The target is a protein-tyrosine-phosphatase from Halieaceae, possibly a single domain of it: MMWFRPELRVLFVCTANVCRSPLAEAMLRHRLRAMGLGRRVQVRSAGTRVGQRGRRPDPRVVKVAGEAGVSLGRIRAAPLVPDMLANSDYVLVMDRGHLSDITVLMGDAPVPESVRLLGEYVSAETAEADIADPYFGHLEGFVEVFSQIDRALDGLVPDLQQRLRGSGLAL

The starting binder is a nanobody, numbered sequentially along its chain: QVQLQESGGGLVQAGGSLRLSCAASGSIKFWIKLTWYRQAPGKQREWVATMFWSGRTKYASSVEGRFTLSRDNAKNTVYLQMNSLKPEDTAVYYCNLELVEAEYWGQGTQVTVSS

Here is the predicted structure of the unmutated complex.
């Protein structure tokens, strides 16, 4: 079989996996495909507290993404499980609550260095790195979340490119 | 409960080097970031450098290329290597550790760079 496996695996995490993390998954996948990297980097998303598996993304997220030419495709809510943490090179969470949930999931084991706030890629100086849950707010909150993720991806993509150069795959 | 202890400050001639340490005591499973700030007499506190849990680092433009963060996981310690020191680097240096639900500050260590 002549199938290449991805060189990097990126996992976005939020609470229910219907707003922030599926949006981030779709936005990064969109960028990577435009750059010819879509087969080299696997992008997925999951939720720390998924009540109903297979839920579609929130219609407001689909609307905001669609206005920017980004399709959420067939993304469906999936619960975060420990194997996903172990199998990902990047575990990008949206806020401190997700870090707390992962700390609980890990128990006495240290949190993997792959786990980080997505907002880390925007600015260190601003200190606050949370991307807030827009669910209970107005449409403007979803636009702001899109903008925050977009700025974070401006920092993340160069980091991914540097890691891809360092992978050493001679293809 | 976490306690932070800075060390490594002192008096140095311009162009010299110092290495600051920020050692954390207590049980730490994860931290969001460790940040060095500095404050000169009569001035506002200034961000210097940050290390994230991932090991990624960021630096203020005034120190980039001269200051380097590193860490020793076995000792729960983050280091700030300060090279090519200038009189303008004279300040009290503070480390700040941000956890998920808490934030800790050290007491500060004096750095004095003479001409």
């Amino acid at each position: 079989m002549m199938w290449f496996r991805p060189e990097l695996r990126v996992l976005f995490v939020c609470t229910a996996n219907v707003c922030r993390s599926p949006l981030a998954e779709a936005m990064l996948r969109h960028r990577l495909r435009a750059m010819g990297l879509g087969r080299r980097v696997q992008v997925r998303s999951a939720g720390t507290r998924v009540g109903q598996r297979g839920r579609r993304p929130d219609p407001r997220v689909v609307k905001v993404a669609g206005e920017a030419g980004v399709s959420l495709g067939r993304i469906r809510a999936a619960p975060l499980v420990p194997d996903m943490l172990a199998n990902s090179d990047y575990v990008l969470v949206m806020d401190r609550g997700h870090l707390s949930d992962i700390t609980v999931l890990m128990g006495d084991a240290p949190v993997p260095e792959s786990v980080r706030l997505l907002g880390e890629y925007v600015s260190a100086e601003t200190a606050e790195a949370d991307i807030a849950d827009p669910y209970f707010g107005h449409l403007e909150g979803f636009v702001e979340v899109f903008s925050q993720i977009d700025r974070a991806l401006d920092g993340l993509v160069p980091d991914l490119q540097q890691r891809l150069r360092g992978s050493g795959l001679a293809l | 409960q976490v306690q932070l202890q800075e060390s490594g400050g002192g008096l140095v001639q311009a162009g010299g080097s110092l290495r600051l340490s920020c050692a954390a005591s207590g049980s730490i499973k994860f931290w969001i970031k460790l940040t060095w700030y500095r404050q000169a007499p009569g001035k506002q506190r200034e961000w210097v450098a940050t290390m994230f849990w991932s090991g990624r680092t960021k630096y203020a433009s005034s120190v980039e290329g001269r200051f380097t963060l590193s860490r020793d996981n076995a000792k729960n310690t983050v280091y700030l290597q300060m090279n090519s020191l200038k009189p303008e680097d004279t300040a009290v240096y503070y480390c700040n550790l941000e956890l998920v639900e808490a934030e800790y500050w050290g007491q500060g260590t004096q750095v004095t760079v003479s001409s």

The site spans the target's helix bearing Arg96, Leu99 and Thr103, a loop and strand from Val111 to Leu117, and an acidic stretch from Glu120 to Ala129, with Asp159 nearby. All structures and changes in binding here are predictions, with nothing measured. Each step mutates the reference, meaning the best design so far.

The first step is Phe52Tyr in CDR2, where the phenylalanine rests against the target's Glu120. Predicted binding is stronger, and the mutation is kept. Tyrosine holds that contact and adds a hydrogen bond to the target's Glu128, which also forms a salt bridge with the binder's Lys33. These polar links probably account for the gain.

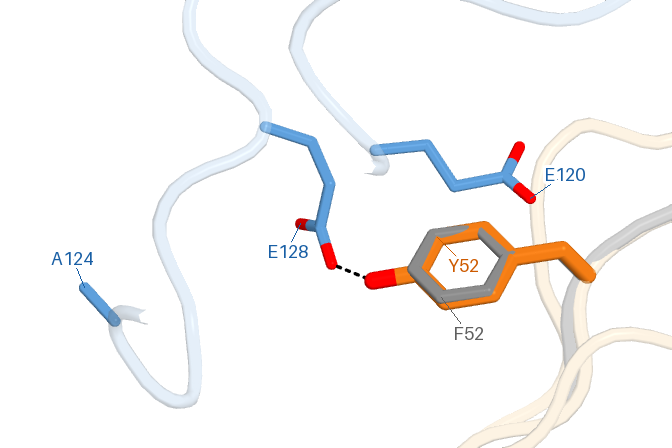
Phe52Tyr near the target's Glu120 and Glu128, with the old side chain gray, the new one orange and target residues blue. Dashes in these pictures mark polar contacts in a single prediction; only those that persist from model to model count as bonds in the text.

Next comes Phe30Trp in CDR1. The phenylalanine lies on a hydrophobic patch formed by the target's Leu99 and Val111. The calculation disfavors the change, so the reference stands. Tryptophan touches the same residues, suggesting that its extra bulk finds nothing more to grip.

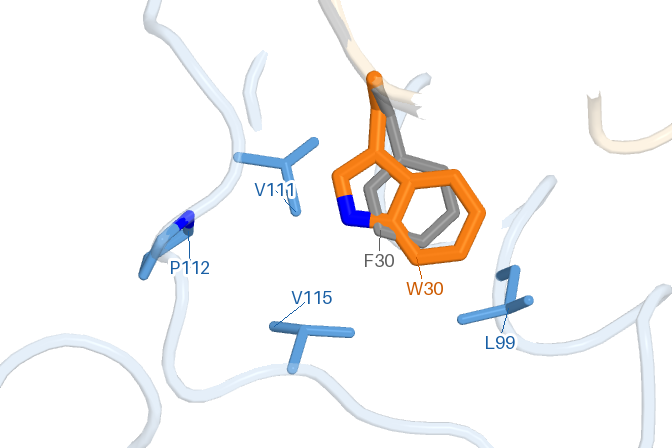
Phe30Trp beside the target's Leu99 and Val111.

Phe30Leu tries a smaller side chain on that patch. It is predicted to diminish binding and is dropped. Leucine still reaches the target's Leu99 and Val111, but in CDR2 the binder's Trp53 and Arg56 lose hydrogen bonds to the target's backbone. The cost may lie in how the neighboring loop settles.

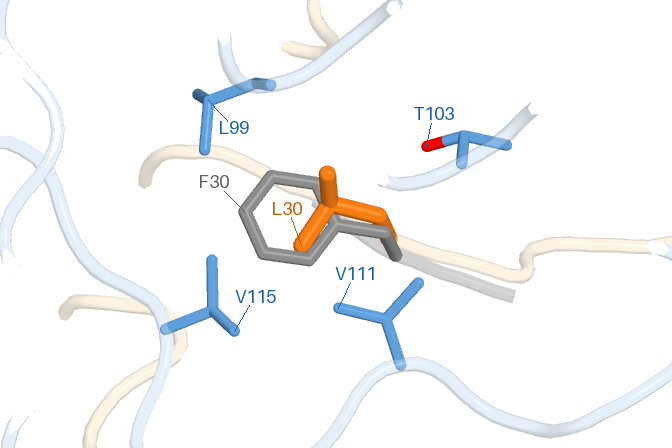
Phe30Leu with the target's Leu99, Thr103 and Val111.

Ser54Tyr replaces a CDR2 serine that sits against the target's Arg116 and hydrogen-bonds to its Glu120. Predicted binding is far weaker, and the serine stays. The variant cannot be placed on the target with confidence, so any explanation is tentative, but a large ring may not fit where the serine does.

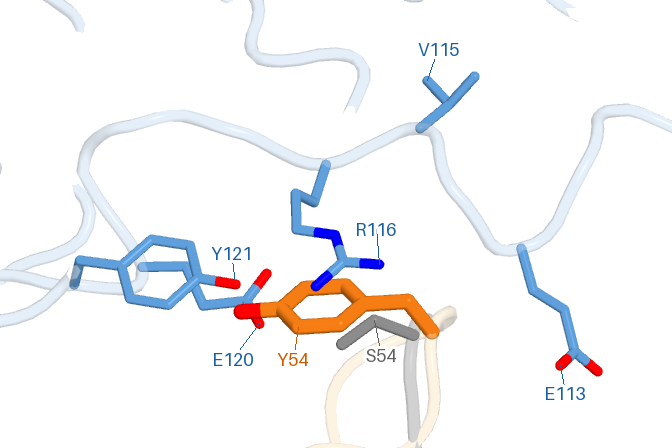
Ser54Tyr laid onto the reference pose, near the target's Arg116 and Glu120.

Arg56Leu changes another CDR2 residue. The arginine forms a salt bridge with the target's Glu120, hydrogen-bonds to that residue's backbone and leans on its Tyr121. The calculation strongly disfavors the swap, and it is discarded. Leucine merely touches Glu120, and the binder's Tyr52 loses its bond to the target's Glu128. This acidic surface seems to call for arginine's charge and hydrogen-bond donors.

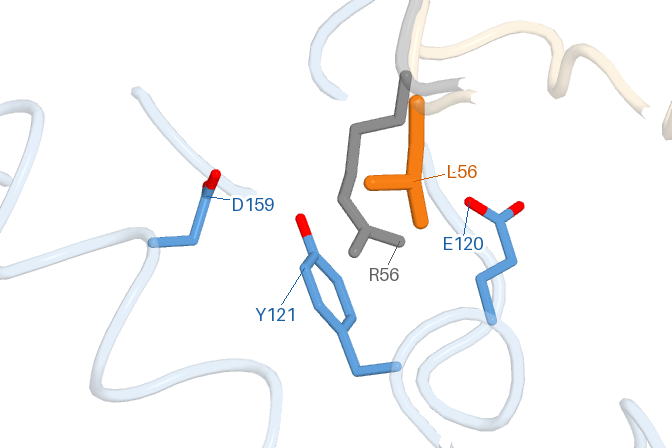
Arg56Leu among the target's Glu120, Tyr121 and Asp159.

With Trp53Arg, CDR2 gives up a tryptophan that hydrogen-bonds to the target's backbone at Val111 and Pro112 and lies against its Glu113. The mutation is predicted to boost binding and joins the reference. Arginine keeps those backbone bonds, and its flexible, donor-rich side chain plausibly serves the carbonyls better than a rigid ring. Meanwhile, the binder's Lys33 and Tyr52 trade their links with the target's Glu128 for contacts with its Ala127.

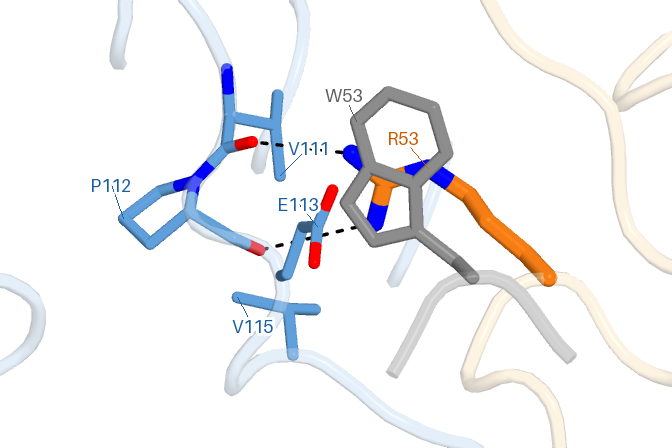
Trp53Arg by the target's Val111, Pro112 and Glu113.

The next step combines Phe30Val, Ile32Val and Glu103Asp. In CDR1, Phe30 now covers the target's Leu99, Thr103 and Val111, while Ile32 touches that same leucine. Glu103, in CDR3, has no lasting contact. Predicted binding is stronger, and all three mutations carry forward. Val30 retains the target's Leu99 and Thr103, Val32 meets its Arg96 and Leu117, and the binder's Asp103 forms a salt bridge with Arg96. The new charge pair or a closer CDR1 fit could each help, but their shares cannot be separated.

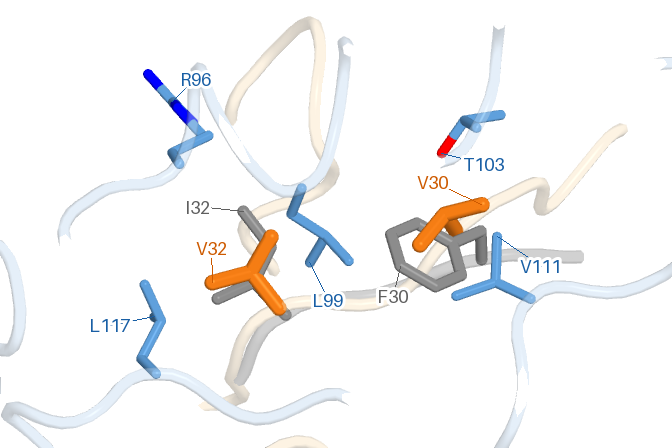
Phe30Val and Ile32Val with the target's Arg96, Leu99, Thr103, Val111 and Leu117.

Ala102Gly trims a CDR3 alanine that only grazes the target's Arg96. Predicted binding is essentially unchanged, and the reference keeps alanine. Glycine is just as peripheral, so the methyl group apparently contributes little.

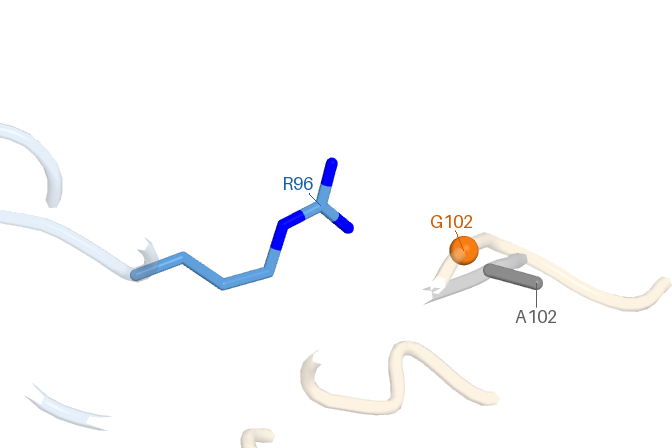
Ala102Gly near the target's Arg96.

Val32Leu enlarges the CDR1 residue that nestles against the target's Arg96 and Leu117. The calculation disfavors it, and valine remains. Leucine additionally reaches the target's Leu99, but the binder's Val30 loses touch with the target's Thr103. The longer side chain may nudge its neighbor out of place.

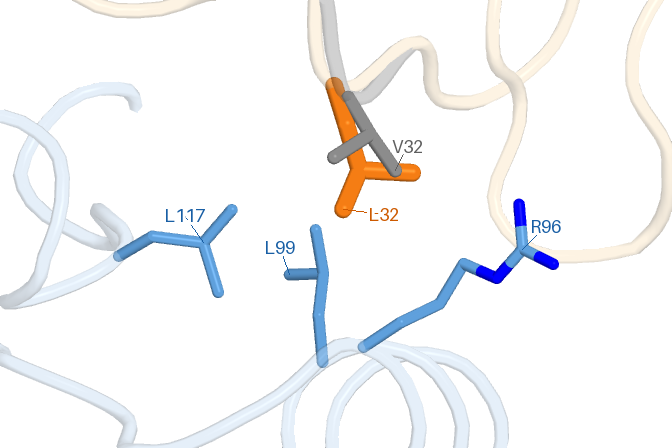
Val32Leu among the target's Arg96, Leu99 and Leu117.

Tyr52Lys, Arg53Met and Leu99Asp arrive together. Tyr52 contacts the target's Glu120 and Ala129 and bonds to its Ala127 backbone. Arg53 bonds to the target's backbone at Val111, Pro112 and now Val115, while the binder's Leu99, in CDR3, bonds through its own backbone to the target's Arg96. Predicted binding is much weaker, and the set is rejected. The nanobody shifts: Lys52 and Met53 both bond to Glu120, and Asp99 hardly meets Arg96. Losing the earlier backbone bonds is a likely cost, though no one mutation can be blamed.

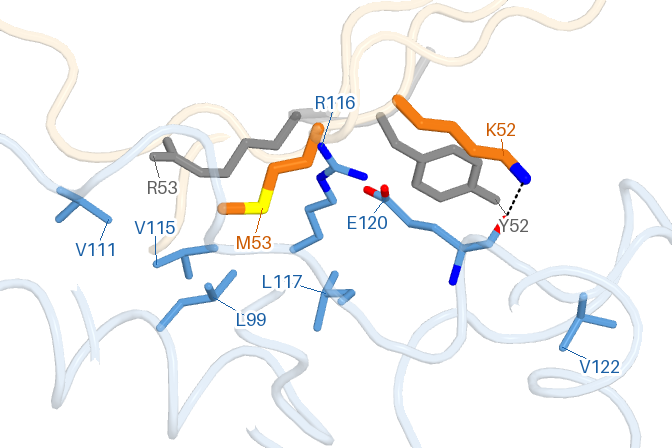
Arg53Met and Tyr52Lys around the target's Val115, Arg116 and Glu120.

Tyr52Phe removes the hydroxyl from the ring that lies against the target's Glu120 and Ala129, in a residue also bonded to its Ala127 backbone. The calculation finds about the same binding, so tyrosine stays. Phenylalanine keeps the packing without the bond. The hydroxyl that helped at first seems dispensable in this design, perhaps because it no longer engages the target's Glu128.

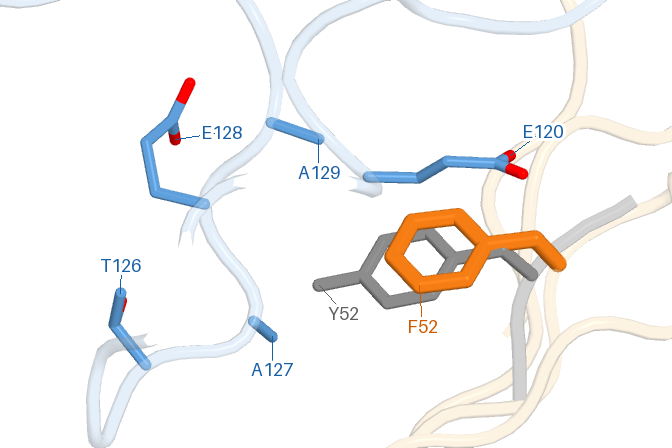
Tyr52Phe with the target's Glu120, Ala127 and Ala129.

Arg53Gly removes the side chain that reaches the target's backbone at Val111, Pro112 and Val115. This is predicted to diminish binding and is not kept. Glycine makes no persistent contact, which suggests that arginine's hydrogen bonds matter.

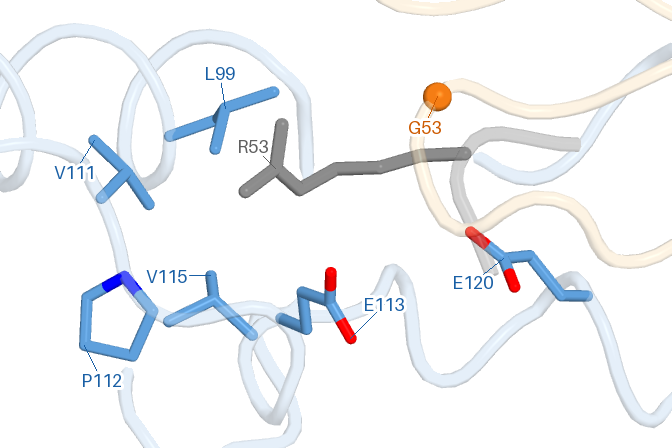
Arg53Gly near the target's Val111, Pro112 and Val115.

Another step joins Arg53Pro, Ser54Gly and Glu98Asp. It alters that same backbone-binding arginine, the serine beside the target's Arg116 and Glu120, and a CDR3 glutamate salt-bridged to the target's Arg96. Predicted binding is weaker, leaving the reference as it is. In a shifted pose, Pro53 and Gly54 meet the target's Glu113, Asp98 preserves the salt bridge, and Val30 leaves its hydrophobic patch. The lost CDR2 bonds may be responsible, but the mutations' effects are entangled.

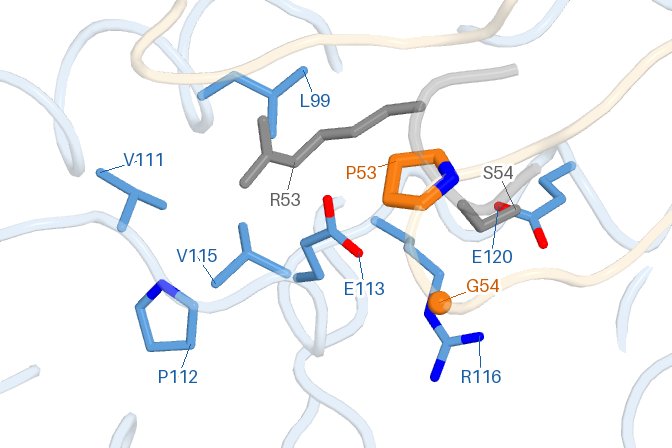
Arg53Pro and Ser54Gly around the target's Glu113, Arg116 and Glu120.

Lys33Pro replaces a CDR1 lysine that rests on the target's Ala127. It is predicted to diminish binding sharply and is set aside. Proline touches the target's Leu117 instead, the pose moves, and the binder's Thr35 and Thr50 also let go of Ala127. Proline's constrained backbone may distort this part of the nanobody.

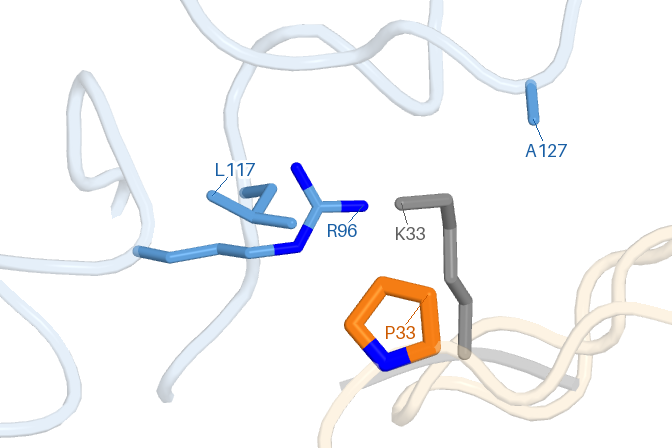
Lys33Pro with the target's Arg96, Leu117 and Ala127.

Arg53Asp reverses the charge facing the target's backbone at Val111, Pro112 and Val115. The calculation heavily disfavors it, and arginine is retained. Aspartate finds no stable partner, and the binder's Val30 loses the target's Leu99 and Thr103. A carboxylate cannot donate hydrogen bonds to carbonyls and may be repelled by the target's Glu113 and Glu120, which would explain why it fares worse than glycine.

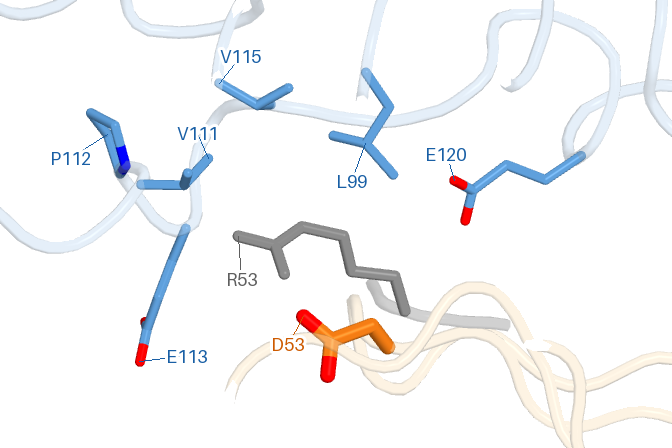
Arg53Asp near the target's Val111, Pro112, Glu113 and Glu120.

Val30Tyr, Ser54Arg and Leu99Arg span all three CDRs. Val30 sits on the target's Leu99 and Thr103, Ser54 adjoins its Arg116 and Glu120, and the binder's Leu99 makes a backbone bond to its Arg96. Predicted binding is far weaker, and none is adopted. No reliable pose emerges, so contacts cannot explain the result. Crowding at position 54 would echo Ser54Tyr, but any of the three could contribute.

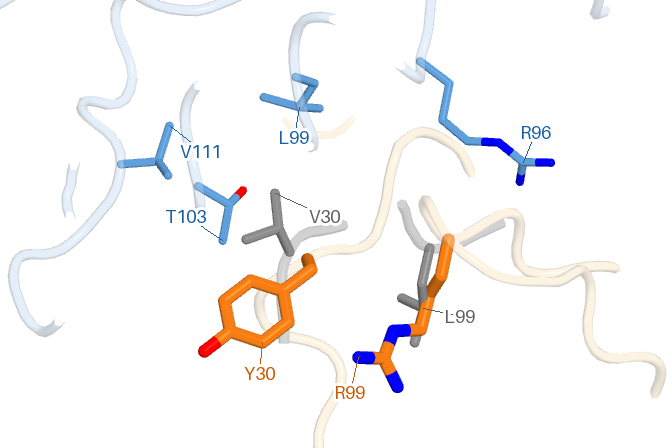
Val30Tyr and Leu99Arg laid onto the reference pose, near the target's Arg96, Leu99 and Thr103.

The best design overall carries Phe30Val, Ile32Val, Phe52Tyr, Trp53Arg and Glu103Asp. Its modelled interface is confident, and predicted binding is far stronger than at the start: QVQLQESGGGLVQAGGSLRLSCAASGSIKVWVKLTWYRQAPGKQREWVATMYRSGRTKYASSVEGRFTLSRDNAKNTVYLQMNSLKPEDTAVYYCNLELVEADYWGQGTQVTVSS

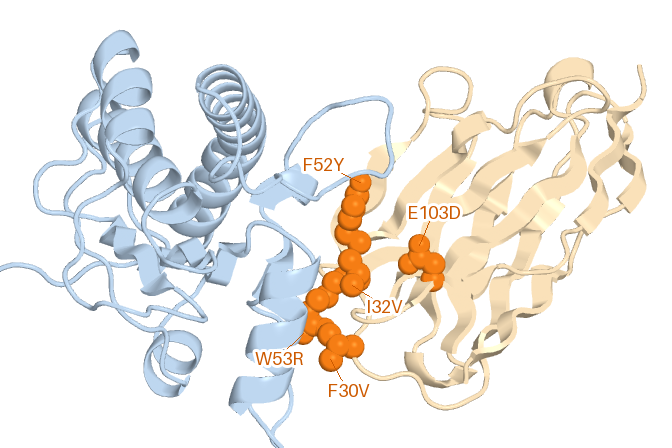
The final complex, with the target pale blue, the binder pale orange and side chains that differ from the start as orange spheres.

Against this target, the predictions favor a CDR2 rich in hydrogen-bond donors: Arg53 for the target's backbone at Val111, Pro112 and Val115, a small Ser54 for its Glu120, and Arg56 for the acidic surface by its Tyr121 and Asp159. An aromatic ring suits binder position 52, with the hydroxyl optional in the final setting. Compact valines at binder positions 30 and 32 suit the hydrophobic surface around the target's Leu99 and Leu117, while the binder's Glu98 and Asp103 pair with the target's Arg96, although the valines and Asp103 are favored only as a group.

The predictions argue against tryptophan or leucine at binder position 30, leucine at 32 or 56, proline at 33, glycine and especially aspartate at 53, and bulk at 54.